Substitutions in a two-helix minibinder against a MerR family regulator

The target is a MerR family transcriptional regulator from Pseudomonadota, and the sequence shown may be one domain of it. Proteins of this family are bacterial regulators that bind DNA to control transcription.

Target sequence: MYIGELAKRSGASARAIRLYESLGLLGQVQRQGSYRVYRDESVALVQMIRQALALGLRLAELAPVLNGDGEPDWDRLAALLAQKRASLRQEIARLERLDQELICIEAEIRACTDLQQRSPACEPVRSRHQQKDASVLETP

Starting binder, 64 residues: MSEAERRLESGRESLEIYLRAYLERAEREGRDSARARRNAEKFGRFYMSLMRLNAALEEAEAAR

Predicted complex (target, then binder):
Amino acid sequence: MYIGELAKRSGASARAIRLYESLGLLGQVQRQGSYRVYRDESVALVQMIRQALALGLRLAELAPVLNGDGEPDWDRLAALLAQKRASLRQEIARLERLDQELICIEAEIRACTDLQQRSPACEPVRSRHQQKDASVLETP
Amino acid sequence: MSEAERRLESGRESLEIYLRAYLERAEREGRDSARARRNAEKFGRFYMSLMRLNAALEEAEAAR
């Protein structure tokens, strides 16, 4: 197929497809006269690259791992994905902690509003919960 | 059927075309059949995992 059809089927721009080809990510690309002729199986390769980029992997990280017509470097790919997963898990944990803190703040504000007369319901969190050693916070 | 589900079906078709071509090429080049099948399986799992993840993200965005 020509680049226009590959772009339509894969959802990538023609410029992106040429970039992937120039990096060897699409394997051997035949020519018919002045036109590049892409194989039908190239749709999946382009789609895979696009999907990986959408997940926050970088083309520079993918290029040495993917090998067009050859075998990917699966060990490097697994390591790259593990690093991405570790980063995502850290962010999830941070957001979960933030959500819990906001729940507590909301409860304190509502209790303070209900009492209005003073701040007993707005008292700080339970004292033994707030150990000085911050590392205790992430106890497994 | 959702748009995300249609994309997964279309993606599966594209993957099948790729895997068939990959295995045929490996045979023509005299590569080890068991290794070629393992590589095809790894590629298929990686590809489908990416497609499912993006479909789930799109559904989450569509749900608001």
């Amino acid at each position: 197929m020509y680049i226009g059809e590959l772009a339509k089927r894969s959802g990538a721009s023609a410029r992106a497809i040429r970039l992937y080809e120039s990096l060897g990510l699409l394997g051997q690309v035949q020519r018919q006269g002045s036109y590049r002729v892409y194989r039908d199986e190239s749709v999946a390769l382009v789609q895979m690259i696009r999907q990986a980029l959408a997940l926050g992997l970088r083309l520079a990280e993918l290029a040495p791992v993917l090998n067009g017509d050859g075998e990917p470097d699966w060990d490097r790919l697994a390591a790259l994905l593990a690093q991405k997963r570790a980063s995502l898990r850290q962010e999830i944990a941070r957001l979960e902690r933030l959500d819990q803190e906001l729940i507590c703040i909301e409860a304190e504000i509502r209790a303070c509003t209900d009492l209005q007369q003073r701040s007993p319901a707005c008292e700080p969190v339970r004292s033994r919960h707030q150990q000085k050693d911050a590392s205790v916070l992430e106890t497994p | 059927m959702s748009e995300a589900e249609r994309r997964l079906e279309s993606g599966r078709e594209s993957l099948e075309i790729y895997l068939r071509a990959y295995l045929e090429r490996a045979e023509r080049e005299g590569r080890d059949s068991a290794r070629a099948r393992r590589n095809a399986e790894k590629f298929g799992r990686f590809y489908m995992s990416l497609m499912r993840l993006n479909a789930a993200l799109e559904e989450a965005e569509a749900a608001r």

The site on the target is largely helical. Target residues A44, L45, M48, A52, L55, W74 and L77 give it a greasy face, with Q47 and Q51 as polar neighbours. At one side lie the acids D40 and E41 and the basic R39, and a loop from G68 to P72 adds two more acids, D69 and E71. The binder meets this surface with two helices, helix 1 and helix 2, joined by a loop. Every structure and binding effect here is computed, not measured; the effects are plausible, but they remain predictions.

Each candidate alters the parent sequence, the best design so far, and its substitutions are carried forward only if it is predicted to bind better.

1. Q: Residue A21 is on binder helix 1, where it packs against target E41. How is the thermodynamic favourability of binding affected by A21V?
A: It is predicted to go down, so the parent sequence keeps A21. V21 still packs on E41, and binder N39 even gains a hydrogen bond to target E71. The contacts do not explain the loss; the extra bulk of valine may simply fit less well.

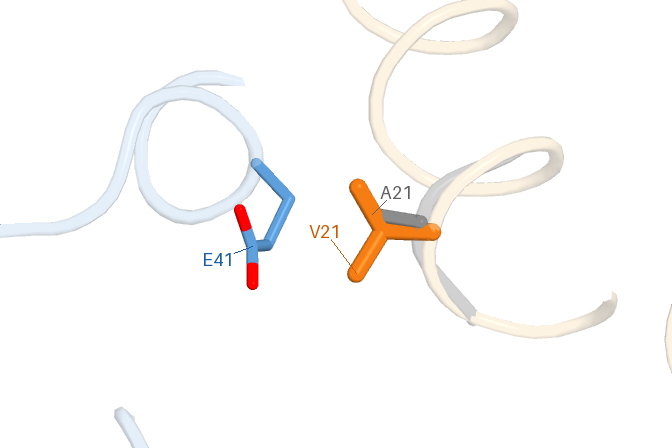
Binder substitution A21V beside target E41, with the old side chain in gray, the new one in orange and the target in blue. Here and below, any dashes link polar atoms that lie close in one sampled model; the description keeps to bonds found in a majority of the models.

2. Q: R7, near the start of binder helix 1, has no steady contact with the target. Predict the outcome of R7K on complex formation.
A: Complex formation is predicted to be about as favourable as before, and the parent sequence stands. K7 makes no steady contact either, though binder R35 loses its packing on target E71. Lysine keeps the positive charge, so a small effect at a residue off the interface is unsurprising.

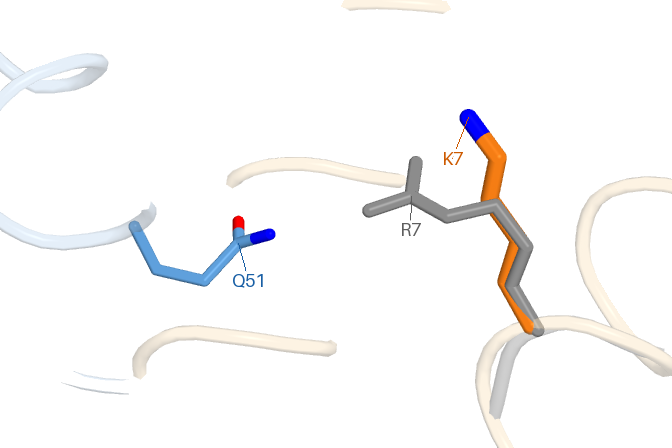
Binder substitution R7K, drawn with target Q51.

3. Q: Two substitutions on binder helix 2 come together here. K42 packs on target W74, and F46 packs on target M48, W74 and L77. Do K42M and F46N together strengthen binding?
A: No, binding is predicted to get much weaker, and neither is kept. The model finds no dependable placement for this candidate, so there are no new contacts to read. Polar asparagine is probably a poor replacement for phenylalanine on a greasy patch, but the pair cannot be separated.

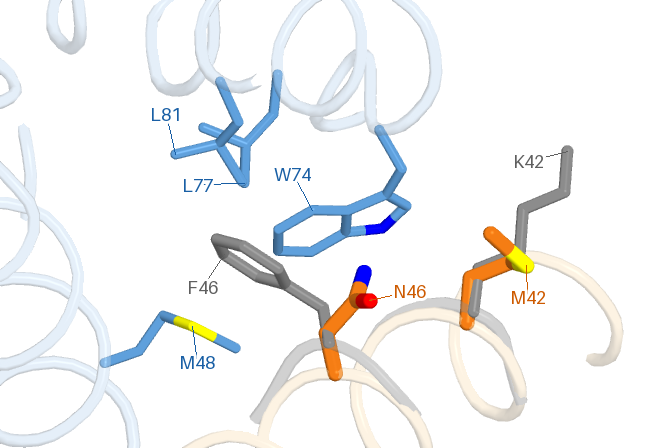
Binder substitutions K42M and F46N near target M48, W74, L77 and L81.

4. Q: On binder helix 1, L15 makes only a marginal contact with target A44; on helix 2, K42 packs on target W74. How is the favourability of binding affected by L15S with K42E?
A: It is predicted to go down by a large margin, and the parent sequence is unchanged. S15 touches nothing steadily, while E42 still packs on W74 and adds a hydrogen bond to it. Elsewhere, binder R35 loses its salt bridge with target E71. An added acid may suit this acid-bearing surface badly, though L15S could share the blame.

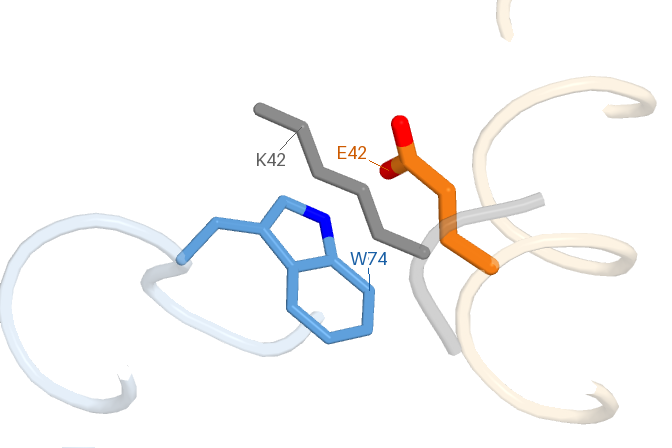
Binder substitution K42E beside target W74.

5. Q: R31, in the binder's loop, brushes target D69 and G70. N39, on helix 2, packs on target E71 and W74 and hydrogen-bonds to W74. Predict the outcome of R31Q plus N39L on complex formation.
A: Complex formation is predicted to be strongly disfavoured, so both residues revert. No reliable pose emerges, and the new contacts are unknown. The pair removes a positive charge near acids and a polar group that hydrogen-bonds, either of which could matter.

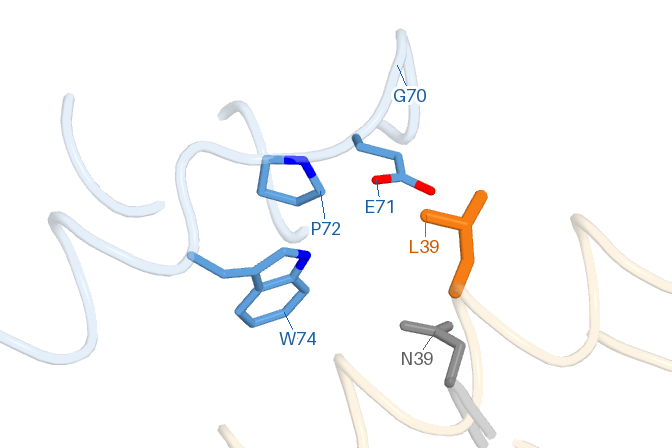
Binder substitution N39L near target G70, E71, P72 and W74.

6. Q: I17, on binder helix 1, packs on target D40 and E41. N54, late in helix 2, packs on target Q51 and hydrogen-bonds to it. Does I17N combined with N54Y strengthen the binder's hold on the target?
A: No, binding is predicted to be far weaker, and the parent sequence remains. N17 keeps only a slight touch on E41. Y54 packs on Q51 and A54 but loses the hydrogen bond. The smaller, polar N17 probably covers less surface, yet the effects of the two changes are not isolated.

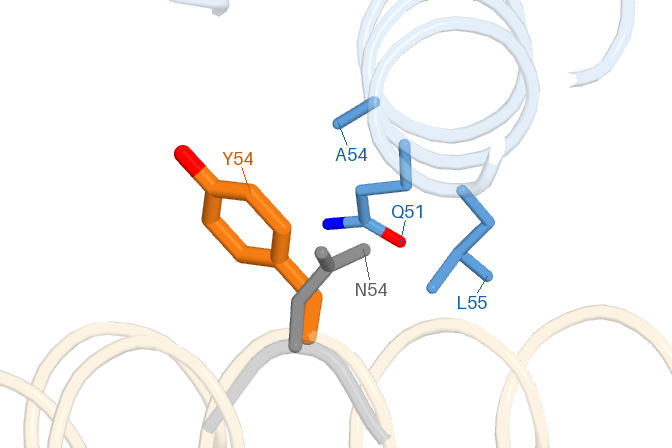
Binder substitution N54Y near target Q51, A54 and L55.

7. Q: F46 returns, alone this time, still packed on target M48, W74 and L77. How does F46M affect the thermodynamic favourability of binding?
A: It is predicted to go down, and F46 stays. M46 packs on the same three target residues, so the contact pattern barely explains the result, although binder L50 loses its packing on target A52. One inference is that methionine lacks the flat aromatic ring that phenylalanine offers this patch.

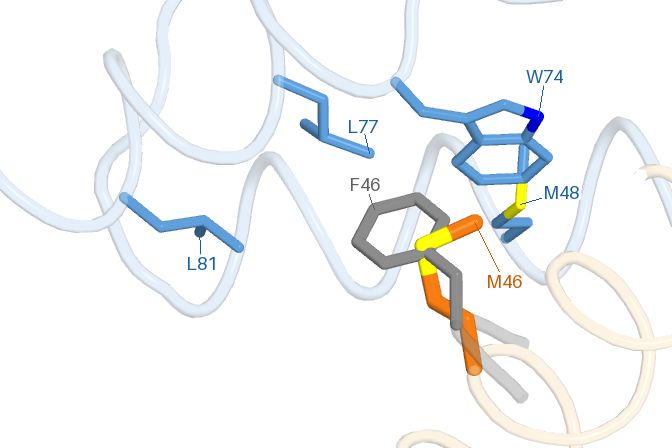
Binder substitution F46M near target M48, W74, L77 and L81.

8. Q: Y18, on binder helix 1, packs on target E41, A44 and L45, while F46 on helix 2 packs on M48, W74 and L77. Predict the outcome of Y18D with F46W on complex formation.
A: Complex formation is predicted to be heavily disfavoured; neither substitution is carried forward. The candidate has no trustworthy pose. D18 would put a negative charge where the parent sequence has a tyrosine beside acidic E41, a likely penalty, but the larger ring of W46 may also contribute.

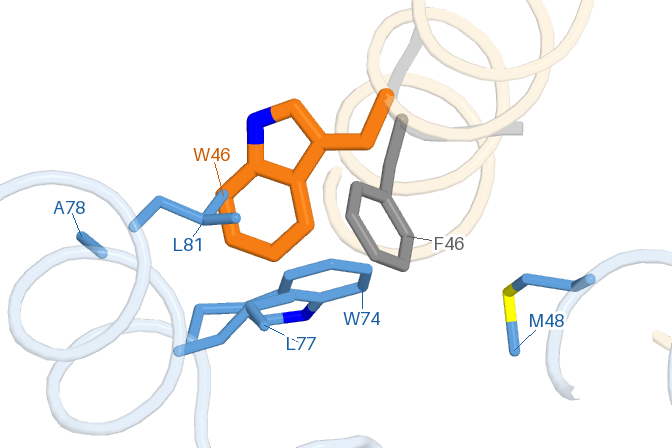
Binder substitution F46W, laid onto the earlier design's pose, near target M48, W74, L77, A78 and L81.

9. Q: Now Y18 changes by itself, to a side chain that is greasy but not aromatic. Its parent contacts are target E41, A44 and L45. Does Y18L strengthen binding?
A: No, the prediction is much weaker binding, and Y18 is retained. The pose shifts: L18 packs only on L45, binder R35 loses its salt bridge with E71, and binder F43 leaves L45. Leucine has neither the ring nor the hydroxyl of tyrosine, which may be why it cannot hold the original arrangement.

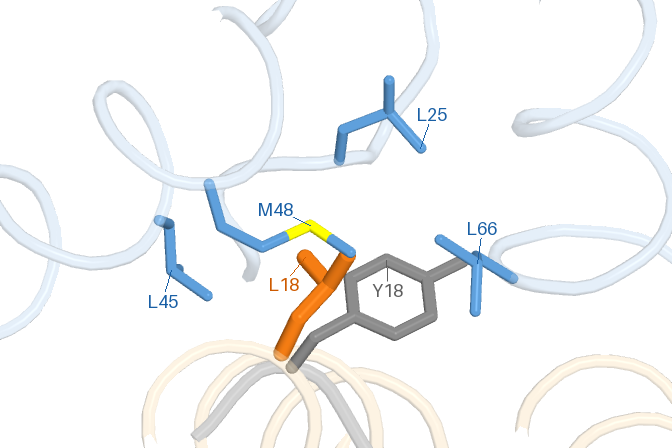
Binder substitution Y18L in the new pose, with the old binder laid onto it, near target L25, L45, M48 and L66.

10. Q: F46 packs on target M48, W74 and L77. How is the favourability of binding affected by the charged replacement F46E?
A: It is predicted to go down, and the parent sequence holds. The pose shifts, leaving E46 with only a faint contact to target A78 and L81. Binder L15 and I17 gain packing on M48 and A44 respectively, but Y18 loses E41 and A44. A charged side chain is probably poorly matched to this greasy patch.

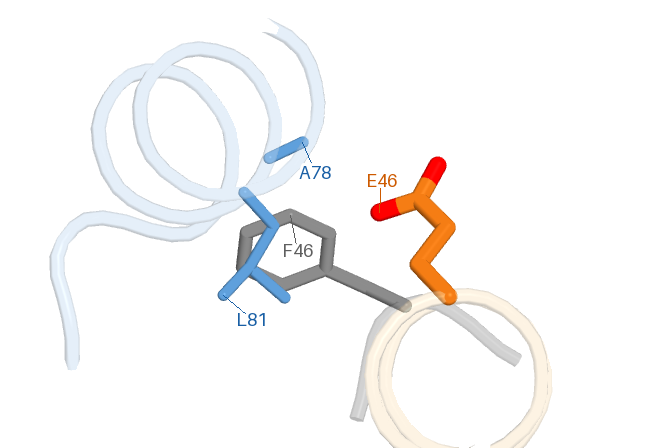
Binder substitution F46E in the new pose, with the old binder laid onto it, near target A78 and L81.

11. Q: L57, toward the end of binder helix 2, only grazes target L55. Predict the outcome of L57V on complex formation.
A: Complex formation is predicted to be essentially unaffected, so L57 remains. V57 has no steady contact. Trimming a side chain that contributed little contact plausibly costs little.

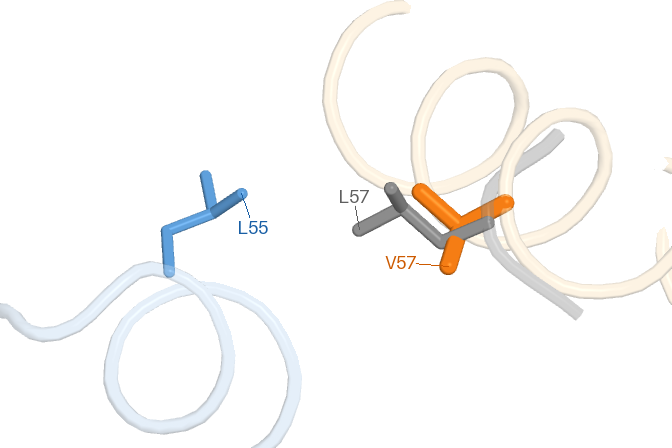
Binder substitution L57V beside target L55.

12. Q: Both changes are on binder helix 2. F46 packs on target M48, W74 and L77, and L53 packs on target L55. Does F46Y together with L53E make the binder hold more tightly?
A: No, binding is predicted to be far weaker, and both are dropped. The binder takes up a different pose, with Y46 on target A78 and L81 and E53 in salt bridges with target R85 and R89. Those charge pairs apparently do not repay the loss of the original arrangement; which substitution causes the change is unclear.

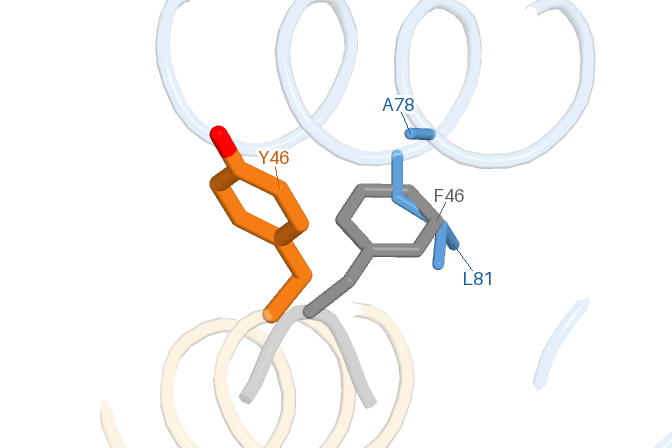
Binder substitution F46Y in the new pose, with the old binder laid onto it, near target A78 and L81.

13. Q: R31 in the binder's loop brushes target D69 and G70, and R35 on helix 2 packs on target E71 and forms a salt bridge with it. How do R31K and R35K together affect the favourability of binding?
A: It is predicted to stay about the same, and the parent sequence is kept. K31 has no steady contact and K35 only skims E71. Both positions keep their positive charge near the acidic loop, which may be enough to preserve binding even without the close contacts.

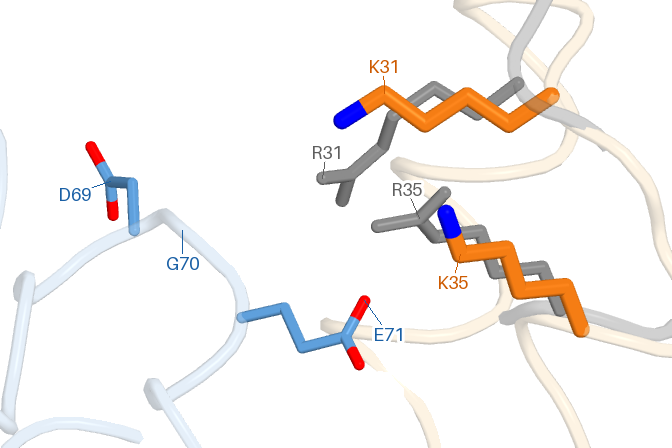
Binder substitutions R31K and R35K near target D69, G70 and E71.

14. Q: M51, on binder helix 2, packs on target Q51. Predict the outcome of M51F on complex formation.
A: Complex formation is predicted to be favoured, and F51 joins the parent sequence. F51 packs on both Q47 and Q51, and binder S14 gains a hydrogen bond to Q47. The aromatic ring probably covers more of this surface than methionine does.

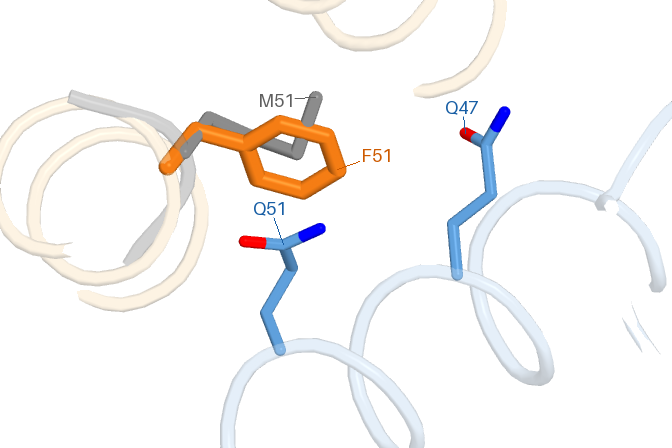
Binder substitution M51F near target Q47 and Q51.

15. Q: With F51 in place, turn to Y22 on binder helix 1, which lightly touches target D69 and E71. Does Y22V strengthen binding?
A: No, binding is predicted to weaken greatly, and Y22 stays. V22 has no steady contact, and binder R25 loses both its packing on D69 and its hydrogen bond to the backbone of D69. The small direct contact of Y22 understates the effect; its larger ring may help keep R25 in place.

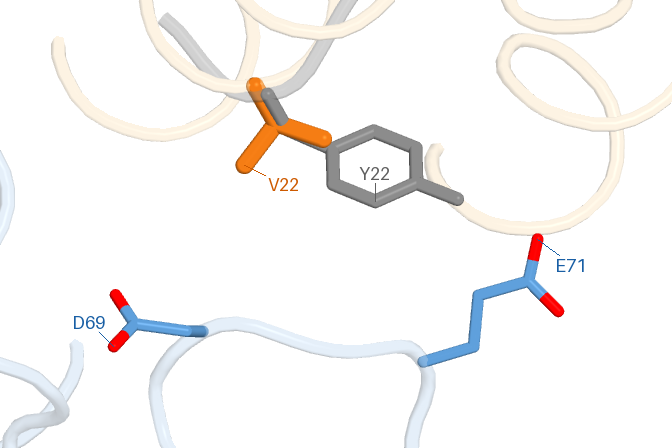
Binder substitution Y22V near target D69 and E71.

16. Q: R35, on binder helix 2, forms a salt bridge with target E71. How is the favourability of binding affected by R35K alone in the current parent sequence?
A: It is predicted to be unaffected, and R35 is kept. K35 has no steady contact, and binder N39 loses its hydrogen bond to W74, while binder S10 gains one to Q47. The retained positive charge near E71 may soften the loss of the salt bridge.

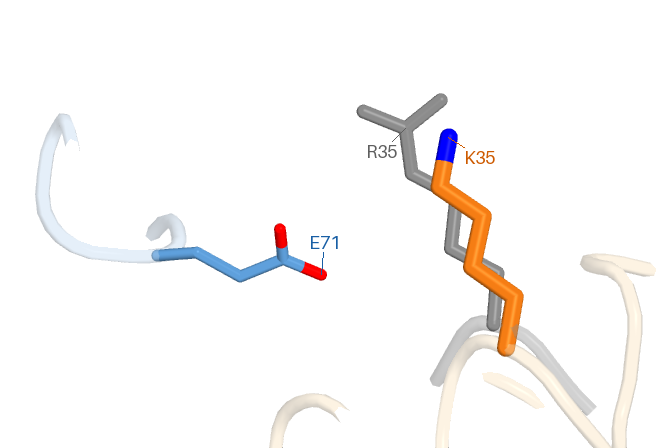
Binder substitution R35K beside target E71.

17. Q: R31 in the binder's loop now has no steady contact, and L53 on helix 2 packs on target L55. Predict the outcome of R31K with L53A on complex formation.
A: Complex formation is predicted to be favoured, and both substitutions enter the parent sequence beside F51. A53 still packs on L55 and K31 touches nothing steadily. Several contacts disappear: R25 packing on D69, the R35 salt bridge with E71 and the N39 hydrogen bond to W74. The contacts therefore do not explain the gain, nor is it clear which substitution brings it.

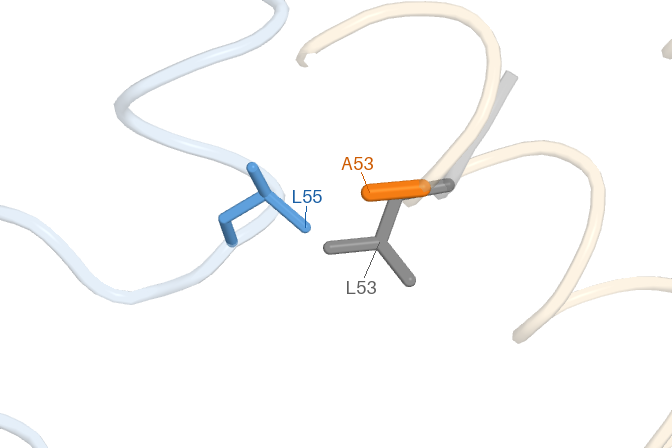
Binder substitution L53A beside target L55.

18. Q: Y18 packs on target E41, A44 and L45 in the updated parent sequence too. Does Y18L strengthen binding in this new setting?
A: No, binding is again predicted to be much weaker, and Y18 stays. This time L18 packs on the same three residues, but binder F43 loses M48 and F51 loses Q47. Matching contacts are evidently not enough; the missing aromatic ring or hydroxyl is a likely reason.

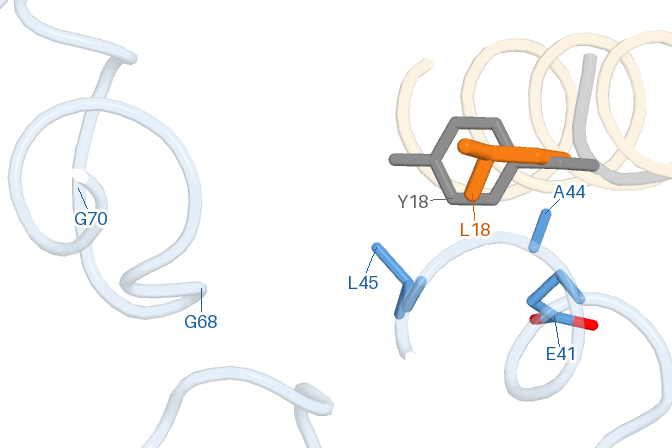
Binder substitution Y18L near target E41, A44, L45, G68 and G70.

19. Q: R25, on binder helix 1, forms a salt bridge with target E41 while lying close to the like-charged R39. L57, on helix 2, grazes target L55. How do R25E and L57A together affect the favourability of binding?
A: It is predicted to go down, and the parent sequence stands. Neither E25 nor A57 has a steady contact, so the salt bridge is gone and nothing replaces it. Setting an acid near acidic E41 is the likelier cause, since trimming L57 to valine earlier changed little, but the pair is not separated.

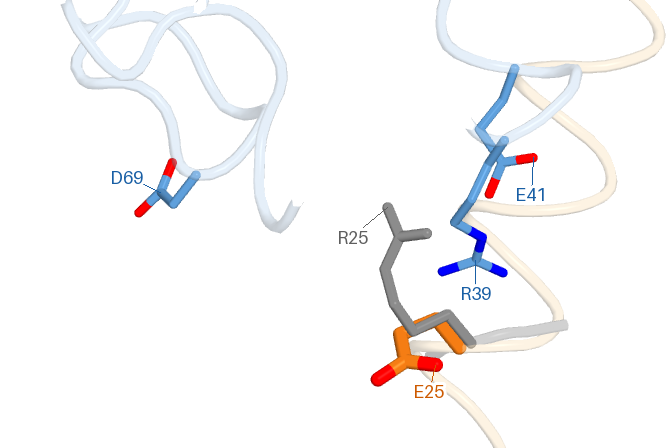
Binder substitution R25E near target R39, E41 and D69.

The overall best is therefore the parent sequence set by candidate 17, which carries M51F, R31K and L53A. It is predicted to bind far better than the starting binder.

Final binder: MSEAERRLESGRESLEIYLRAYLERAEREGKDSARARRNAEKFGRFYMSLFRANAALEEAEAAR

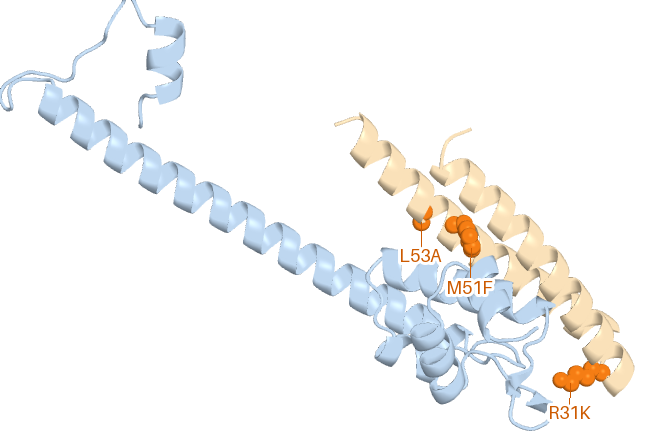
The whole final complex, target in pale blue and binder in pale orange, with the side chains that differ from the starting binder as orange spheres.

What does this target want from a binder? The predictions favor an aromatic anchor in each helix. Y18 on helix 1 should stay tyrosine over E41, A44 and L45: leucine is predicted to do much worse in two different parents, and aspartate fares badly in combination. F46 on helix 2 should stay phenylalanine over M48, W74 and L77. Methionine and glutamate alone are each predicted to weaken binding, and asparagine, tryptophan and tyrosine appear only in losing pairs.

Nearby, phenylalanine at position 51 is favored against Q47 and Q51. Y22 deserves keeping despite its slight contact, and A21 is best left small. At 53, alanine belongs to a favored pair and glutamate to a disfavored one, so a small, uncharged residue is a reasonable but unproven choice.

Toward the acidic side of the target, positive charge looks suitable. At 35, arginine and lysine are predicted to serve about equally well. Lysine at 31 is tolerated, and a basic residue at 25 is probably useful opposite E41. I17, N39, K42 and N54 also make contacts worth preserving, although their replacements were tried only in pairs. What the predictions advise against is placing acids on the greasy patch or facing the target's own acids, and assuming that a preserved contact means preserved binding.